# Side-chain changes in a minibinder against human Mucin-6

Human Mucin-6 (MUC6) is a secreted, gel-forming mucin that helps protect the stomach lining. The site considered here combined hydrophobic side chains on β-strands with largely polar and charged loops. All structures and binding effects were predicted by computation; none was measured experimentally.

Target sequence: GHCSLEGGSFVTTFDARPYRFHGTCTYILLQSPQLPEDGALMAVYDKSGVSHSETSLVAVVYLSRQDKIVISQDEVVTNNGEAKWLPYKTRNITVFRQTSTHLQMATSFGLELVVQLRPIFQAYVTVGPQFRGQTRGLCGNFNGDTTDDFTTSMGIAEGTASLFVDSWRAGNCPAALERETDPCS

Starting binder, 85 residues: SMKRIRVYIEVEGDPEKILEAALKIEEIAKELGVEVFVFIREEDGKIVVTIFVEGDEEKVKEFVERVREILKELGAKVEVEEEEL

Predicted structure:
């Protein structure tokens, strides 16, 4: 399964459903029982242009009980707040430079993350077949059906991306005020 | 050097009361200057909330004490685990 985070907050789910949102928070991309140690993959978005409604990806975070690996647009990789030299290896995770513009996080549990650092900070999530039907978050539920990819954290299928995305925020953020900007922009 | 910890908290209880508590929990984290991640999931018709909190040991322990009091008043089942960072 493939999920992508591109450009001005564009997302394509594991079931190939495209959508766009505007937000300045940390959001859950992927949770699954297949991720060890209560792992979650998250994305951090912030303001990106001259418009208050423009937002873009600024970091990707993998959080578990043992690790918090942050790959940020400043090209620094940290684990639990400490900067790490690449290649960086834990028991189940290796982070390395794939090319001059791309970093890769490979895992033993079927999650792969490729981060494009330049020219635009973008992320590409790949999961193995064991994740089928067992994912939650902005990347959808990976069940082969796009009609329920906008399922909220409360299990409610929504018709709009904004309600769906709002339900998947994962941190302290003033998200309500940011989401009330003009929806026509 | 200063000790940093991460605490994992899992909460199960009445959905409406637990979701109201989550808002208070996020405000407590802001007040204490600790980083919190709140994950909500639906399982078999009930709501489960997972909280990761991390930061300075003394502030995180204060956070956990205040959160336990809120959740105890709601009759919620709470599990807590601590990791040194």
């Amino acid at each position: 399964g493939h999920c992508s985070l591109e450009g001005g907050s564009f997302v394509t789910t594991f079931d190939a459903r495209p959508y766009r949102f505007h937000g300045t928070c940390t959001y859950i991309l992927l949770q699954s029982p297949q991720l060890p140690e209560d792992g979650a993959l998250m994305a951090v978005y912030d303001k990106s242009g001259v418009s208050h409604s423009e937002t873009s990806l600024v970091a990707v975070v993998y959080l578990s009980r043992q690790d918090k690996i942050v790959i940020s647009q400043d090209e620094v990789v940290t684990n639990n707040g400490e900067a790490k030299w690449l290649p960086y290896k834990t028991r189940n995770i290796t982070v390395f430079r794939q090319t001059s513009t791309h970093l890769q996080m490979a895992t033993s549990f079927g999650l792969e993350l490729v981060v494009q650092l330049r020219p635009i900070f973008q992320a590409y999530v790949t999961v193995g077949p064991q994740f089928r039907g067992q994912t939650r978050g902005l990347c959808g539920n990976f069940n082969g059906d796009t009609t329920d990819d906008f399922t909220t954290s409360m299990g409610i299928a929504e018709g709009t991306a904004s309600l769906f995305v709002d339900s998947w925020r994962a941190g302290n953020c003033p998200a309500a005020l940011e989401r009330e900007t003009d929806p026509c922009s | 050097s200063m000790k940093r910890i991460r605490v994992y908290i899992e909460v199960e209880g009445d959905p409406e009361k637990i979701l109201e508590a989550a808002l208070k929990i996020e405000e407590i984290a802001k007040e204490l200057g600790v980083e919190v991640f709140v994950f909500i999931r639906e399982e078999d018709g009930k709501i489960v909330v997972t909280i990761f909190v991390e930061g300075d040991e003394e502030k995180v322990k204060e956070f956990v004490e205040r959160v336990r009091e809120i959740l105890k008043e709601l009759g919620a089942k709470v599990e807590v685990e601590e990791e040194e960072l």

In the starting model, the binder's second strand lay along the site. Binder F37 and F39 covered a patch including target I28, M42 and L63, and binder V38 made a backbone hydrogen bond with target A170. Acidic binder residues paired with target R65 and K68.

## Round 1: V36L, F37L and R41W

With V36L, F37L and R41W, all in the second strand, the design ranked far worse than the starting parent. Binder L36 gained a backbone hydrogen bond with target G171, binder L37 exchanged target K68 for A170, and the new tryptophan lay against target Q31, S32 and R136. Meanwhile, binder F39 lost target M42 and L63. Disturbed hydrophobic packing may have outweighed the gains, but no single change could be blamed.

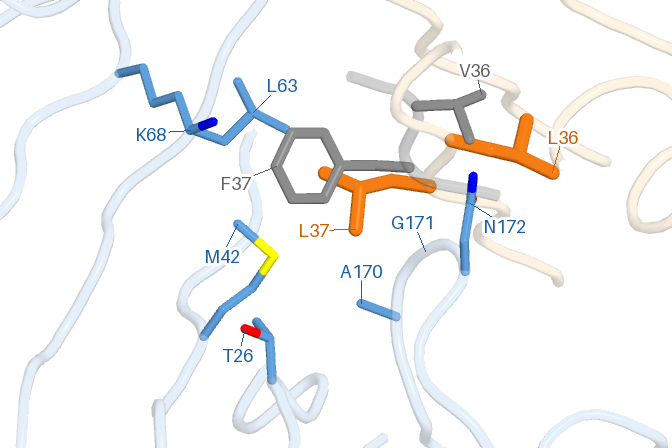
Binder F37L and V36L, with old side chains gray and new ones orange, near target M42, L63, K68, A170 and G171 in blue. Here and below, any dashes link polar atoms that lie close in one sampled model; the text follows the consensus of the predictions, so the two can differ.

## Round 2: F37L, V38I, E83W and L85Q

Combining F37L, V38I, E83W and L85Q left the ranking about the same, and the parent was retained. Binder L37 touched target T26, M42 and A170, while binder I38 preserved the backbone bond. Binder W83 lost the hydrogen bond to target Q66, and binder Q85 engaged target E82 instead of N80. F37L alone thus seemed an unlikely explanation for the previous large drop.

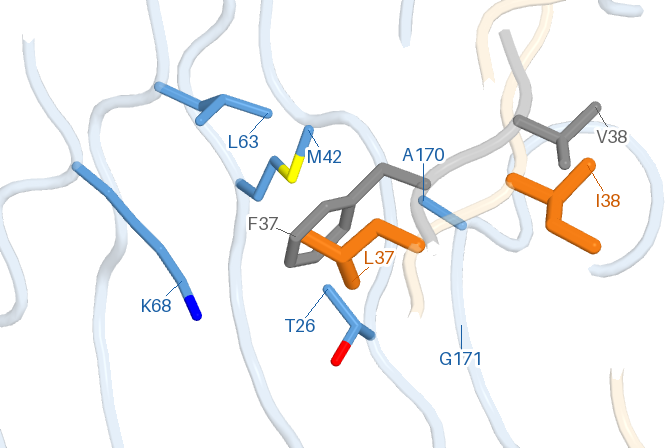
Binder F37L and V38I near target T26, M42, L63 and A170.

## Round 3: I40V, I47L, T50V and F52L

The calculation favored I40V, I47L, T50V and F52L, and this design became the parent. At binder position 40, the backbone hydrogen bond moved from target R136 to Q31, and valine touched target S153. In the third strand, L47 still met target M154, V50 had no persistent partner, and the smaller L52 kept only target L63. Binder E10 gained a salt bridge with target R65. The sheet may have settled more favorably, although no change was isolated.

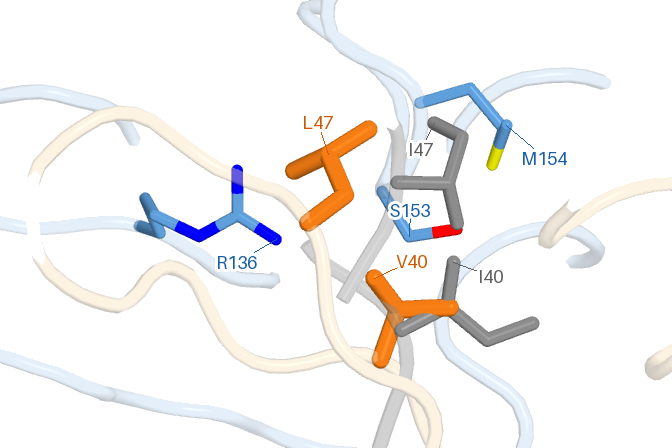
Binder I40V and I47L beside target R136, S153 and M154.

## Round 4: V50E and L52F

The predicted effect of V50E with L52F was strongly negative, and both were discarded. Binder F52 recovered target S64 and R65, but binder E50 placed a carboxylate near target D38. The binder shifted on the site, and its R6 lost a hydrogen bond to target N80. Because the starting design had accommodated F52, repulsion between the acids was the likelier cause.

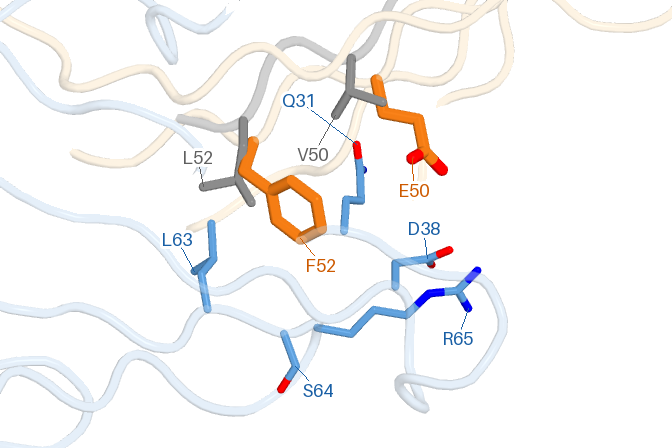
Binder L52F and V50E with target D38, L63, S64 and R65.

## Round 5: Y8W, E26Y and K30E

Y8W, E26Y and K30E together had little predicted effect and were not adopted. In the first strand, W8 traded a hydrogen bond to the target S64 backbone for broader contact with target L63, S64 and R65. In the first helix, Y26 gave up a salt bridge with target R169, instead resting on target G171 and N172 and hydrogen bonding to the G171 backbone. Binder position 30 had no stable contact before or after.

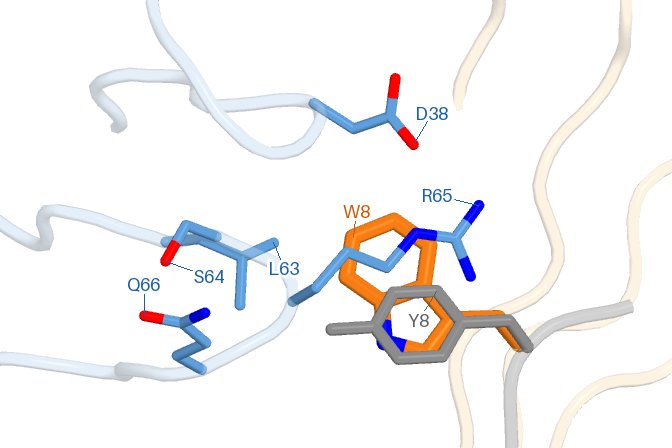
Binder Y8W beside target D38, L63, S64 and R65.

## Round 6: R6Y

R6Y alone made the design far less likely to bind, by the model, and was rejected. In the parent, this first-strand arginine hydrogen bonded to target N80. With tyrosine, the binder could not be placed reliably, so its new contacts were uncertain. Arginine's reach or positive charge probably mattered here.

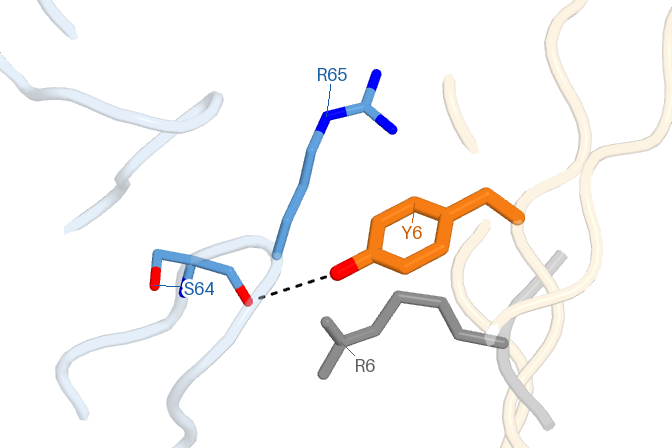
Binder R6Y near target S64 and R65, with the old binder superimposed on the new pose.

## Round 7: E26Y and K30E

The pair E26Y and K30E ranked about level with the parent, which stayed in place. Binder Y26 again left target R169 for G171 and N172, this time also reaching target L177. Binder E30 approached the similarly charged target E178. Gains in packing may have been offset by poorer electrostatics.

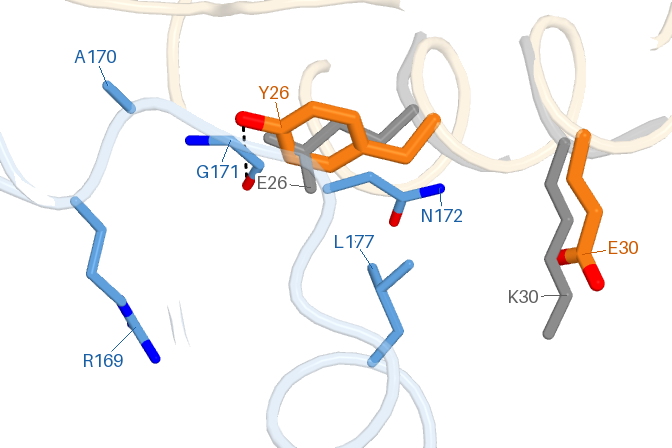
Binder E26Y and K30E near target R169, G171, N172 and L177.

## Round 8: E26Y, F39Y and V40I

E26Y, F39Y and V40I were neither favored nor disfavored as a set, and none was kept. Binder Y26 settled on target G171 and N172 as before. Binder Y39 touched target I28 and A170 just as phenylalanine had, with no evident partner for its hydroxyl. Binder I40 retained the backbone bond to target Q31 and extended to target M154, without a net benefit in this combination.

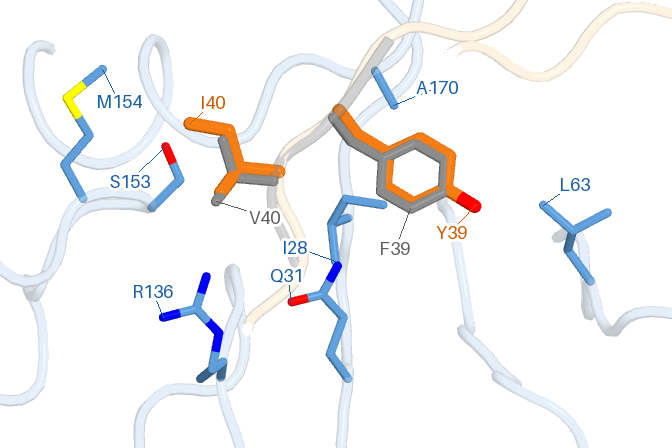
Binder V40I and F39Y with target I28, Q31, S153, M154 and A170.

## Round 9: Y8W and E26Y

Y8W with E26Y was expected to enhance affinity, and the pair entered the parent. The large indole of binder W8 spread across target D38, L63, S64 and R65, while binder Y26 repeated its contacts with target G171 and N172.

This design differed from that of round 5 only in retaining binder K30, so K30E had cancelled the benefit there. Repulsion from target E178 was a possible reason, though that proximity appeared in round 7 and not in round 5. Since E26Y had brought no gain in designs lacking W8, tryptophan was the likelier contributor, but it was never tested alone.

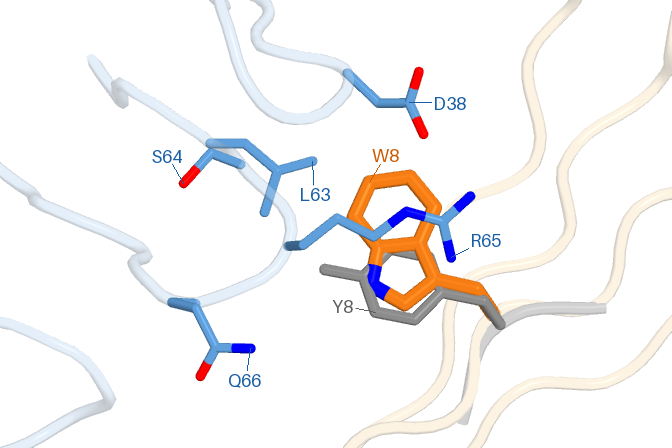
Binder Y8W against target D38, L63, S64, R65 and Q66.

## Round 10: L52W

L52W left predicted affinity essentially unchanged and was not carried forward. The larger third-strand side chain kept target L63 and added K68. Binder F37 gained target L63 but lost T26, suggesting that packing was redistributed more than improved.

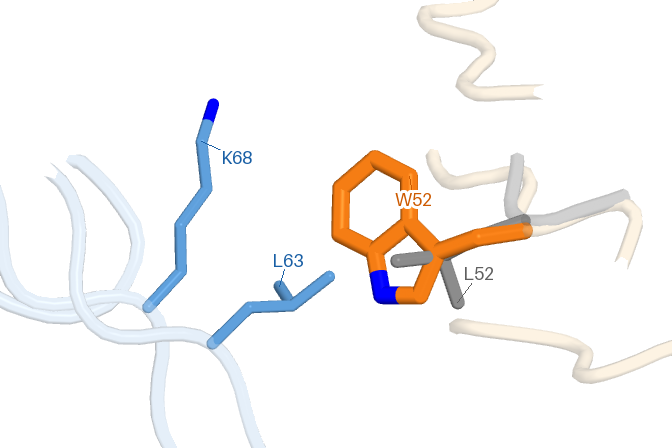
Binder L52W beside target L63 and K68.

## Round 11: F39Y and V40I

Applied to the round 9 parent, F39Y and V40I ranked about the same and were set aside. Binder Y39 preserved the contacts with target I28 and A170, and binder I40 added target M154, while binder E83 stopped resting against target R65. As in round 8, the hydroxyl appeared tolerated but unused.

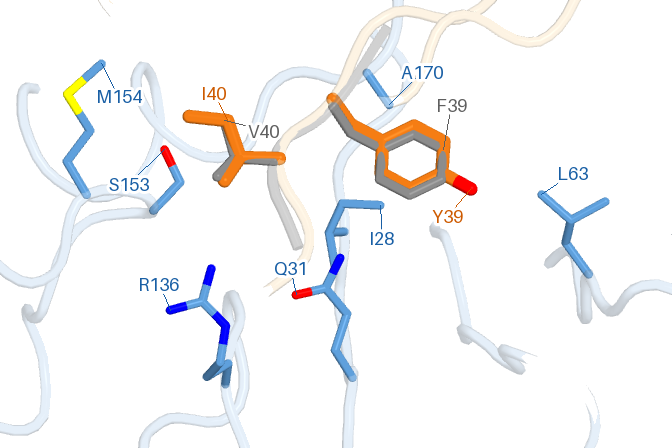
Binder V40I and F39Y near target I28, Q31, M154 and A170.

## Round 12: Y26Q

The predicted effect of Y26Q was neutral, so tyrosine stayed. Glutamine still touched target N172 but lost both the packing and the hydrogen bond at target G171. Those interactions evidently contributed little, supporting the inference that binder W8 accounted for much of the gain in round 9.

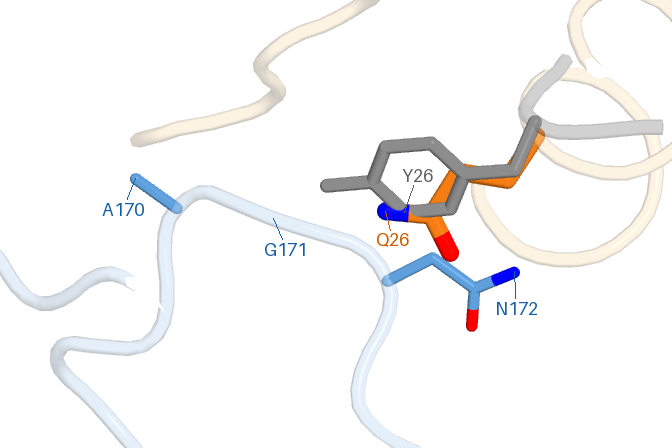
Binder Y26Q next to target A170, G171 and N172.

## Round 13: L23D and L52W

With L23D and L52W, the design was about as likely to bind as the parent, by the model, and did not replace it. Binder position 23, in the first helix, made no lasting target contact as either residue, which may explain why a charge was tolerated. Binder W52 again spanned target L63 and K68, while binder Y26 lost its hydrogen bond to target G171.

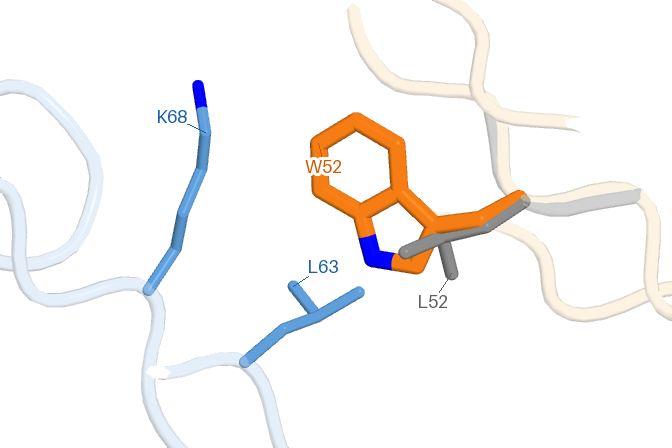
Binder L52W with target L63 and K68.

## Round 14: V40I and L52W

V40I and L52W together ranked slightly better, and both were kept. Binder I40 added target M154 to its contacts with Q31 and S153. Binder W52 lay against target L63 and K68, although binder E54 lost its salt bridge to that lysine. Neither change had helped in its earlier settings, so two small packing gains may have added up.

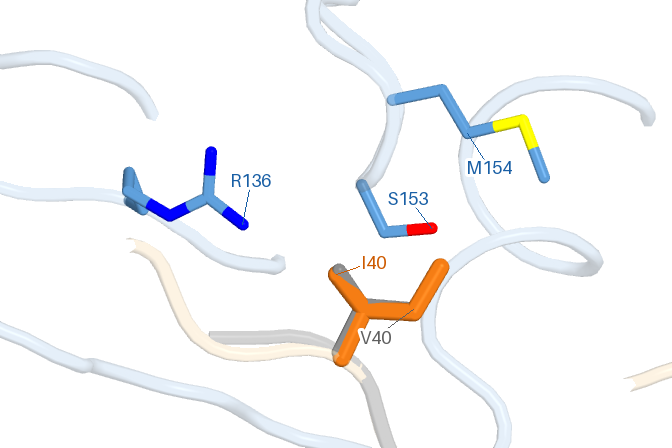
Binder V40I beside target R136, S153 and M154.

## The design carrying Y8W, E26Y, I47L, T50V and F52W

The round 14 design was the best overall, ranking far better than the start, and its interface was predicted with confidence. Binder position 40 had returned to its original isoleucine.

Final binder sequence: SMKRIRVWIEVEGDPEKILEAALKIYEIAKELGVEVFVFIREEDGKLVVVIWVEGDEEKVKEFVERVREILKELGAKVEVEEEEL

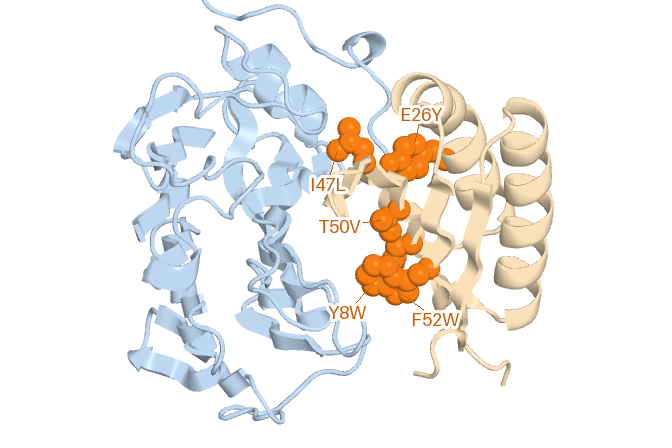
The whole final complex, with the target pale blue, the binder pale orange and side chains that differ from the start as orange spheres.

## What the predictions favored at this site

The predictions favored a binder strand with backbone hydrogen bonds from positions 38 and 40 to target A170 and Q31. Aromatic residues at binder positions 37 and 39 covered the patch around target I28, M42 and L63, although leucine at 37 and tyrosine at 39 were tolerated in some combinations. Aliphatic residues at binder positions 40 and 47 suited target M154. Tryptophan at binder position 8, over target L63 to R65, was the best-supported addition, whereas tryptophan at 52 helped only slightly and only alongside I40.

Around this core, the preferred design kept binder R6 bonded to target N80, binder E10, E81 and E83 paired with target R65, and binder E35 paired with target K68. Binder position 26 accepted tyrosine or glutamine, and lysine was preferable to glutamate at 30. The calculations argued against tyrosine at binder position 6 and the combination of V36L, F37L and R41W. By inference, binder position 50 was best kept uncharged, since an acid there faced target D38.